Q: How does a minibinder grip Immunity protein 7 at a site where exposed strands mix greasy patches, backbone hydrogen-bonding groups and acidic side chains?

A: It has to cover the nonpolar surface while giving buried polar groups partners to replace water. All structures and binding outcomes here are computed, so experiments might disagree.

Q: The target is: MKITAQAAGGLADEDYQVLEAGFSERPDGSGLAVIFQRDLLAEDPWNGDRRTDDYFSNSYCITLGSGETVYGGLEQITFSGNQGTFNFSDIIASTLGTERQLIVDFQVPGHDLRLFQETLKRIVTWGVPSQVPELYGFR

The starting binder is: ERLRLVVVPASPNADPEEREERLFRLVNFYRRLGGLPEVDSAVAPPDPSEVDPSLVVEAFENRQYDPDGRLLGSYLVVIVRE

Co-folded model of the target and the binder:
């Protein structure tokens, strides 16, 4: 599946202890939007005896639109120029009702894309190590 | 205009207080991208009868899944005017 994103960004919210990044097809947030989030409560990504079934505290999550949220599920993320490629596991792609590969052409200001990439890296490299995707082309 | 996010369980295993923070940020991320007024606060009552339908701006169901695709819980997420 291939889309064009006209908005992208990232935000660390110390008050709500959430780190988030996302993009959308339209500048007003309409069309397909994808939001990535993680918890900011733990300083180390995976350190200690946290419960393995507490996905809120142990894994990033991905929300497509507003209807479906999955914890983990990325196998690989690749950036090349203004293009991002997101590869999901078979199970999560089936759960989301989407293809395994999402290709995004980012038509956004360069600062917004860099902020998205930097924030996304912090999100998906946190938590249970088996859920961290392979990363290529990040700064 | 003052807006409130109401997060209500929509399945027996849902814990709205556990997910309220991420849903609040999710909604405000979308609204910020869209140039819409952000939600000012969030509550997670166990009963949707606390929601006055005449004040509803937007409502949707959010379903949450573990990495194996198993349903962890579902939530009715409602934006209301105060």
């Amino acid at each position: 599946m291939k889309i064009t994103a006209q908005a992208a960004g990232g935000l660390a919210d110390e008050d709500y202890q959430v780190l988030e990044a996302g993009f959308s097809e339209r500048p007003d947030g309409s069309g397909l939007a994808v939001i990535f989030q993680r918890d900011l409560l733990a300083e180390d990504p995976w350190n200690g005896d946290r419960r393995t079934d507490d996905y809120f505290s142990n894994s990033y999550c991905i929300t497509l639109g507003s209807g479906e949220t999955v914890y983990g599920g990325l196998e690989q993320i690749t950036f090349s120029g203004n293009q991002g490629t997101f590869n999901f596991s078979d199970i999560i792609a089936s759960t989301l009702g989407t293809e395994r590969q999402l290709i995004v052409d980012f038509q956004v200001p360069g600062h917004d894309l860099r902020l998205f990439q930097e924030t996304l890296k912090r999100i998906v490299t946190w938590g249970v190590p088996s859920q961290v995707p392979e990363l290529y082309g990040f700064r | 205009e003052r807006l409130r996010l109401v997060v209500v369980p929509a399945s027996p295993n849902a814990d709205p207080e556990e997910r309220e923070e991420r849903l609040f940020r999710l909604v405000n991320f979308y609204r910020r991208l869209g140039g819409l007024p952000e939600v000012d606060s969030a509550v997670a009552p166990p009963d949707p009868s606390e929601v006055d339908p005449s004040l509803v701006v937007e409502a949707f169901e959010n379903r949450q899944y573990d990495p194996d695709g198993r349903l962890l819980g579902s939530y009715l997420v409602v934006i209301v005017r105060e």

How do they meet?

A: The binder's first helix lies across the target's sheet, and its second strand pairs with target G67 to Y71. Each round mutates the template, the best design so far. Mutated residues are the binder's; those they touch are the target's.

Q: The first round is E21->D + Y65->S. E21 rests on V18, and Y65 on E68, V70 and T95. Is this likely to strengthen binding?

A: No, it is probably neutral, so the template stays. D21 shifts to Y16. S65 loses the ring's packing but keeps the backbone hydrogen bonds to T69 and Y71, which may matter more.

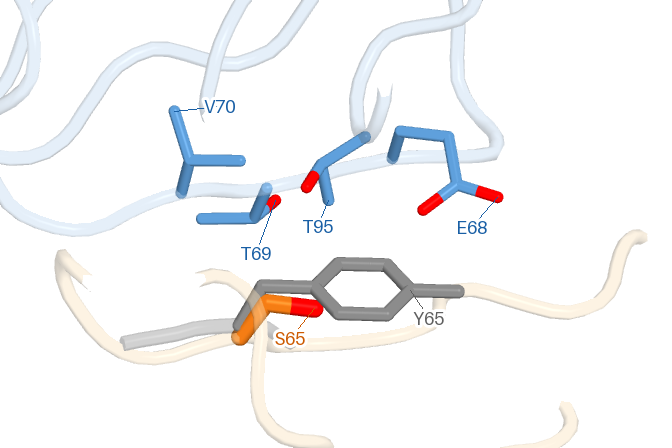
Y65->S beside target E68, V70 and T95, with the old side chain gray, the new orange and target residues blue. Each close-up shows one of several predicted models, with close polar atoms joined by dashes; the description keeps to bonds found in a majority of the models.

Q: F60 leans on S66. Would one anticipate weaker predicted binding with F60->L?

A: No, comparable binding is expected. Leucine only grazes S66, suggesting the ring adds little.

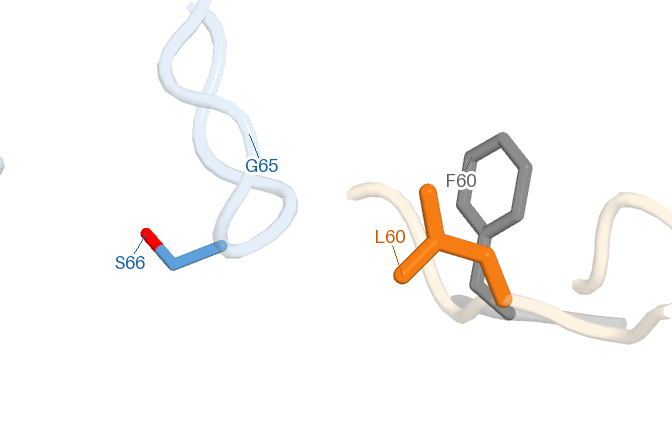
F60->L near target G65 and S66.

Q: Next is R19->Y + R22->H. R19 touches F56 and hydrogen-bonds to Y71, while R22 engages Q37, R38, F56, S59 and C61. What is the expected outcome?

A: Probably unchanged binding. Y19 just brushes Y71, but H22 hydrogen-bonds to Q37 and packs against F56 and C61, perhaps a sufficient substitute.

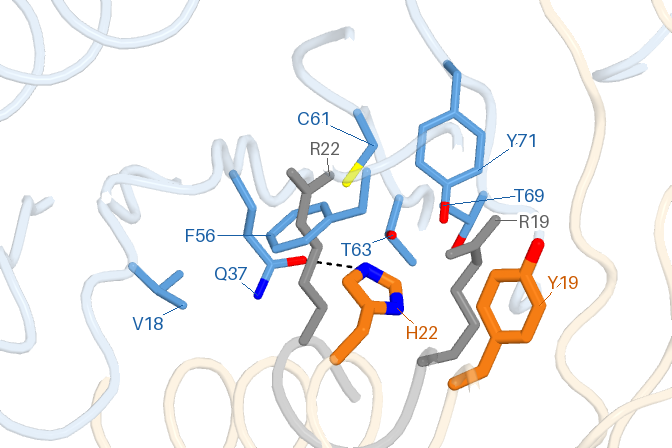
R19->Y + R22->H near target Q37, F56, C61 and Y71.

Q: Tighter or looser after F60->R, again replacing the ring on S66?

A: Neither, by prediction. Arginine skims G65. With both greasy and charged replacements tolerated, the position looks peripheral.

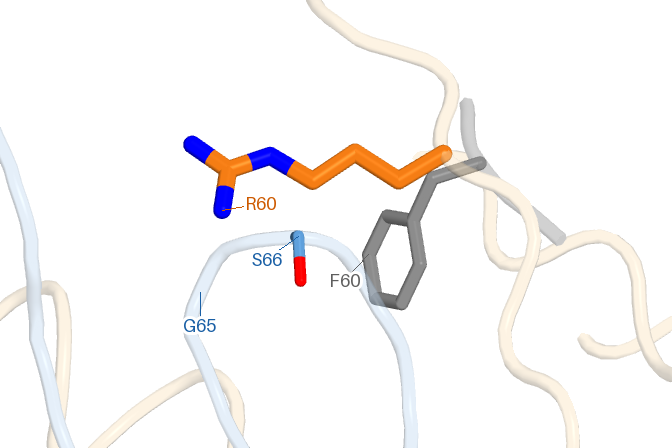
F60->R beside target G65 and S66.

Q: Can R22->H alone, replacing the arginine that spans Q37 to F56, be regarded as beneficial?

A: No, it is predicted to be inconsequential. Histidine keeps only the F56 packing, so the arginine's wider network seems dispensable.

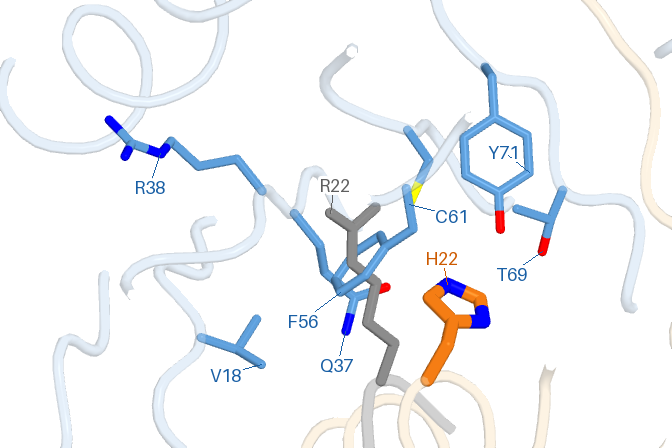
R22->H near target Q37, R38, F56 and C61.

Q: Y30 sits on A33, and G34 hovers by the P27 to G29 loop. Is Y30->S + G34->Q likely to strengthen binding?

A: No, it is probably neutral. S30 scarcely reaches I35, while Q34 settles against D28 and G29. Loss and gain may cancel, or both may be minor.

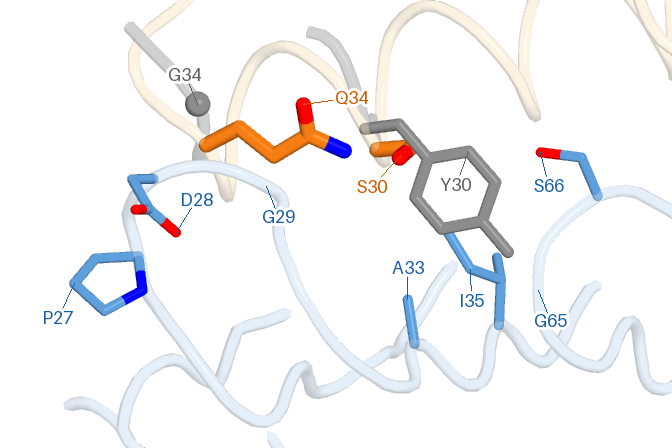
Y30->S + G34->Q near target D28, G29, A33 and I35.

Q: E18 lies near the like-charged D54, and D68 grazes I91. Is weaker binding expected with E18->S + D68->A?

A: No, similar binding is predicted. S18 and A68 lightly touch F56 and I91, respectively. The repulsion may be mild to begin with, perhaps screened by water.

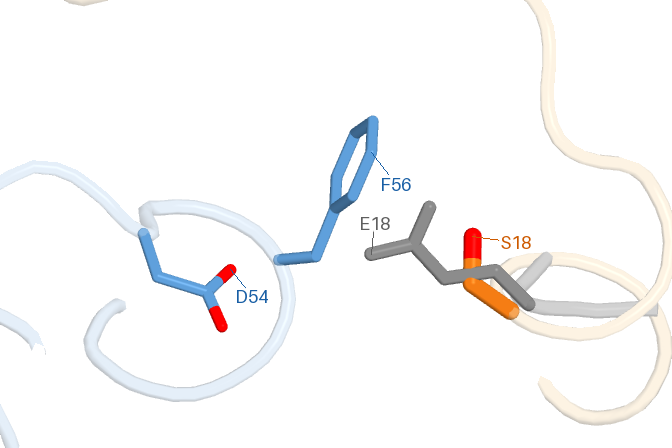
E18->S near target D54 and F56.

Q: L33 skims A7, S24 and the P27 loop, and N62 hydrogen-bonds to T69. What is the expected outcome of L33->I + N62->F?

A: Probably much diminished binding. I33 still makes only glancing contact. F62 packs on G67 and T69 without the hydrogen bond, and binder R22 loses its bonds to Q37 and F56. A ring may suit this polar strand edge poorly, though either mutation could be responsible.

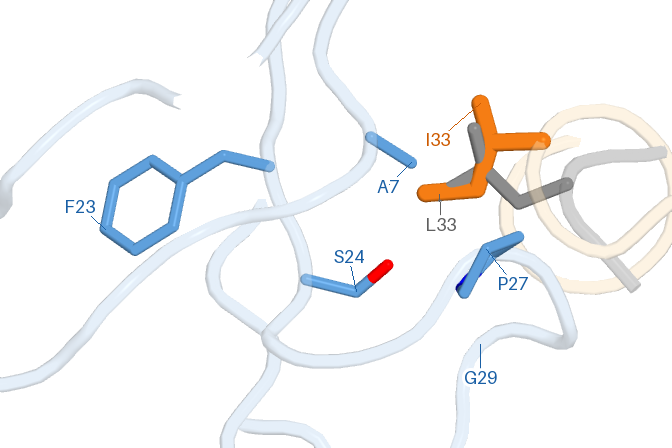
L33->I near target A7, F23, S24 and P27.

Q: Tighter or looser after D68->R, where the aspartate barely reaches I91?

A: Neither is predicted. Arginine is similarly distant, so the reversed charge probably faces solvent.

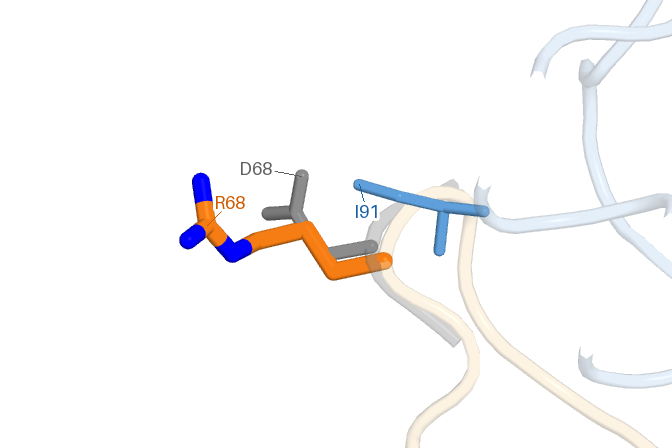
D68->R beside target I91.

Q: P67 rests against Y55 and Q131. Can P67->D be regarded as beneficial?

A: No, its predicted effect is negligible. Aspartate hydrogen-bonds to Q131 and pairs its backbone with Y71. Those bonds may merely repay the lost packing and rigidity.

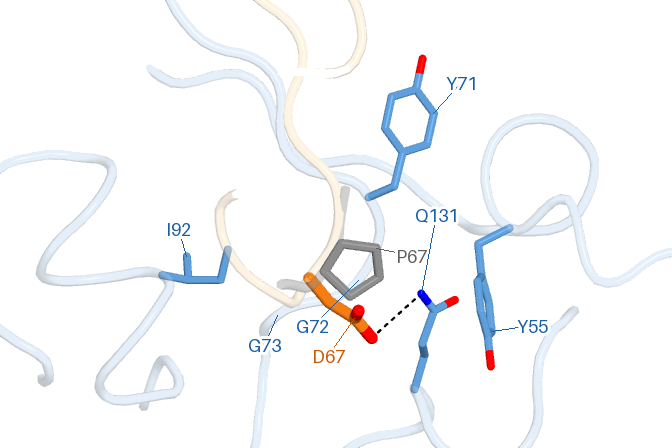
P67->D near target Y55, Y71 and Q131.

Q: R25 forms a salt bridge with D13 and lies on Y16 and V18; Y65 covers E68, V70 and T95. Is R25->Y + Y65->M likely to strengthen binding?

A: No, it is probably neutral. Both replacements keep their packing partners, and the lost salt bridge appears expendable.

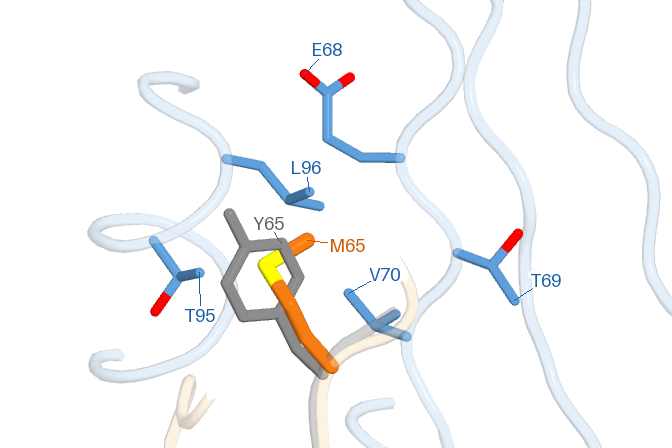
Y65->M against target E68, V70 and T95.

Q: Would one anticipate weaker predicted binding with N62->H, replacing the amide bonded to T69?

A: Yes, weaker binding is predicted. Histidine still bonds to T69, adds a bond to the S66 backbone and packs on G67 and E68. However, binder Q64 loses its T69 packing, and binder R19 its Y71 bond. Shape may matter here as well as hydrogen bonding, with the ring displacing its neighbors.

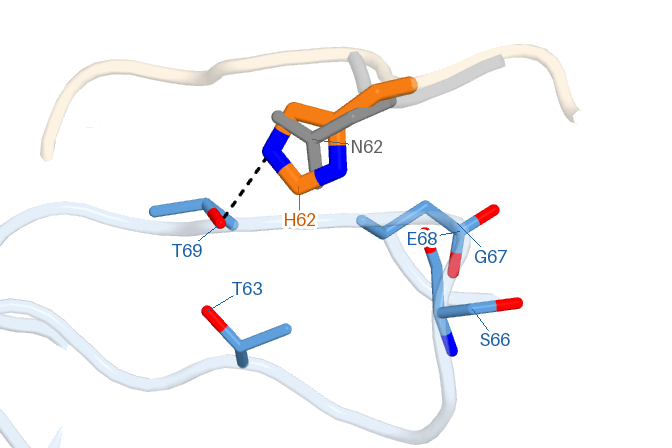
N62->H near target S66, G67, E68 and T69.

Q: E21 touches V18, and Q64 packs along T69 and Y71, hydrogen-bonding to the latter. What is the expected outcome of E21->R + Q64->R?

A: Probably unchanged binding. R64 reproduces glutamine's contacts. R21 adds a salt bridge to D39 and bonds to the Y16 and Q17 backbone, perhaps gaining little over what water offers.

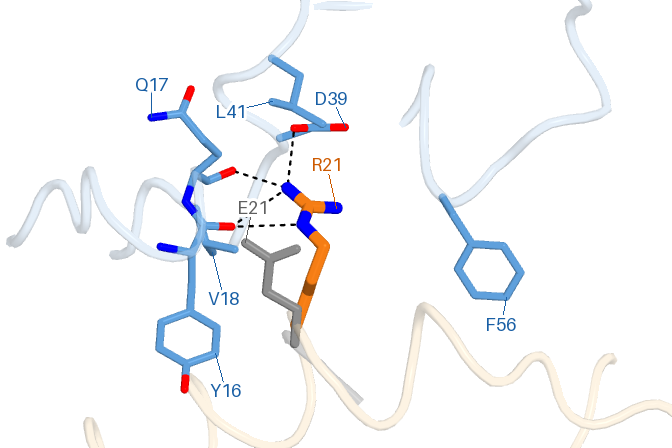
E21->R near target Y16, Q17, V18 and D39.

Q: F29 covers G9, E20, A21, G22 and I35, and N62 bonds to T69. Tighter or looser after F29->I + N62->V?

A: Much looser, by prediction. I29 retains only E20 and I35, while V62 loses the hydrogen bond and hardly reaches G67. Glycines leave a flat floor that plausibly suits a ring better than a branched chain, but the mutations' effects cannot be separated.

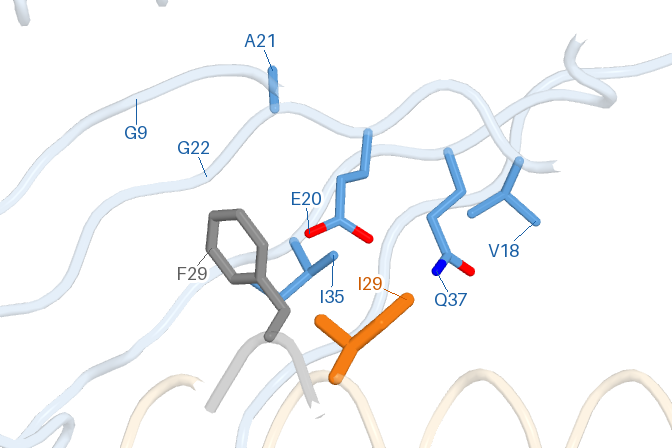
F29->I over target G9, E20, G22 and I35.

Q: F24 only brushes Y16. Can F24->A be regarded as beneficial?

A: No, it is predicted to make no real difference. Alanine has no lasting target contact, so the ring probably contributes little.

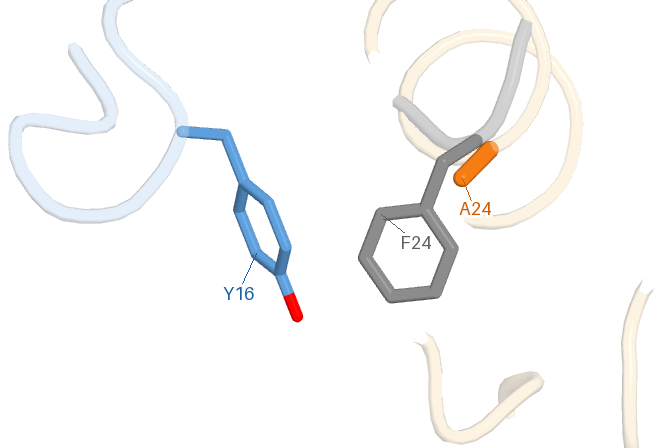
F24->A near target Y16.

Q: Is F24->D + F29->M likely to strengthen binding, replacing the ring near Y16 and the one over G9 and G22?

A: No, it probably weakens it. D24 still grazes Y16, but M29 leaves the glycine patch for T63, and binder R22 loses contacts with Q37 and R38. Since alanine is tolerated at 24, losing F29 is the likelier cause, though aspartate's charge could contribute.

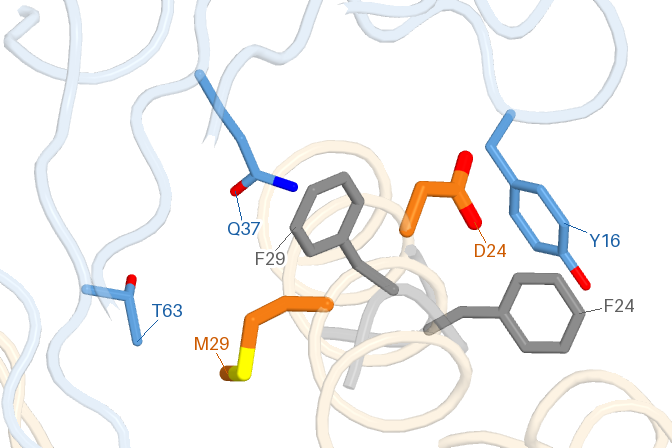
F24->D + F29->M near target Y16, Q37 and T63, with the old binder laid onto the new pose.

Q: R22 spans Q37 to F56, and D66 leans on Y55. Is weaker binding expected with R22->K + D66->E?

A: No, comparable binding is predicted, and the starting design remains the template. K22 keeps the Q37 and F56 contacts, while E66 only skims Y55 and nearby residues. Both swaps preserve charge, which may limit their effect.

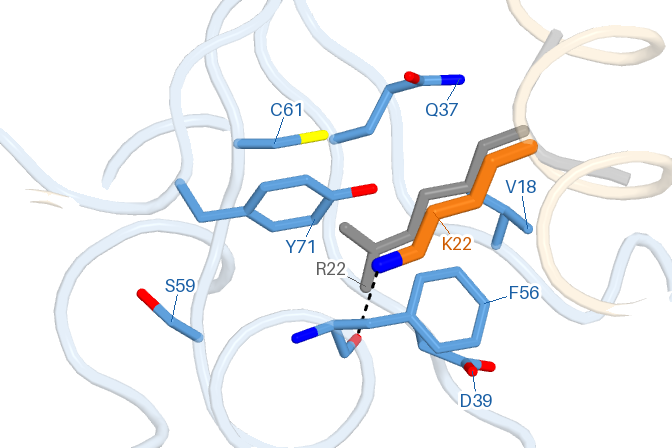
R22->K near target Q37, F56 and C61.

Q: E21 rests on V18, while R25 pairs with D13 and lies over Y16 and V18. What is the expected outcome of E21->D + R25->A?

A: Probably improved binding, and this becomes the template. D21 moves to Y16, and A25 keeps Y16 and V18 without the salt bridge. Binder R22 gains a salt bridge to D39, L26 a backbone bond to E20, and L33 packing on A7. Shorter side chains may let the helix seat better. E21->D is predicted to be neutral alongside Y65->S, which hints at alanine's role without isolating it.

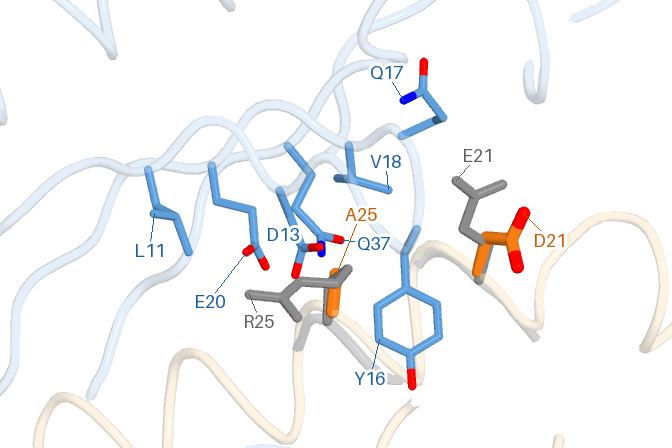
E21->D + R25->A near target D13, Y16, V18 and E20.

Q: In this template, R19 packs on F56. Tighter or looser after R19->Q?

A: Tighter, by prediction, so it is carried forward. Q19 barely reaches Y71, but binder R22 gains a hydrogen bond to Q37 while giving up D39, L26 packs on Q37, and N62 bonds to the G67 backbone. A shorter, neutral side chain may let the surroundings settle; the bulky tyrosine, paired with R22->H, shows no predicted gain.

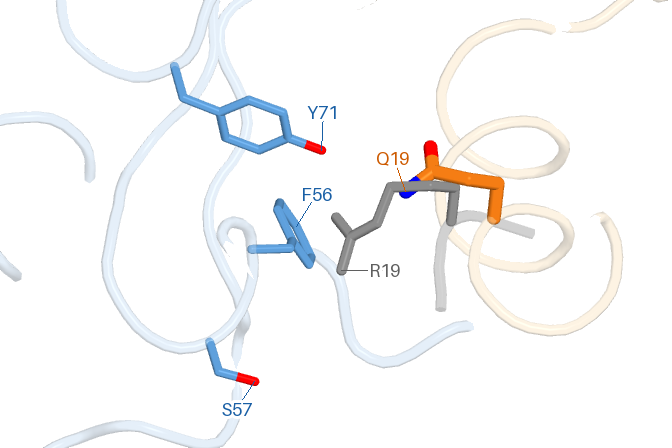
R19->Q near target F56, S57 and Y71.

Q: Which design is best overall?

A: The one carrying R19->Q + E21->D + R25->A, with a confidently modelled interface and far better predicted binding than the start: ERLRLVVVPASPNADPEEQEDRLFALVNFYRRLGGLPEVDSAVAPPDPSEVDPSLVVEAFENRQYDPDGRLLGSYLVVIVRE

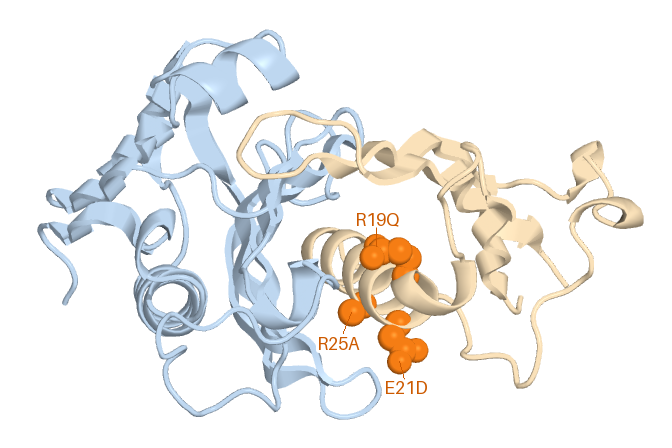
The final complex, with the target pale blue, the binder pale orange and side chains that differ from the start as orange spheres.

Q: What does this target want from a binder?

A: The predictions favor a helix lying snugly on the sheet, beside a paired strand. On the helix, they favor a flat aromatic at binder 29 over target G9 and G22, although F29 is never mutated alone. Binder L26 and L33 add nonpolar packing around it, and position 22 reaches target F56 whether arginine, lysine or histidine.

On the strand, they favor a small amide at binder 62, bonded to target G67 and T69, with the backbones of binder 63 and 65 pairing along that edge. Binder 24, 60, 65 and 68 look tolerant of side-chain changes.

They also favor glutamine at binder 19, and aspartate at 21 together with alanine at 25. They argue against rings or branched hydrophobes at 62, aliphatic replacements at 29, and assuming that an extra salt bridge means tighter predicted binding.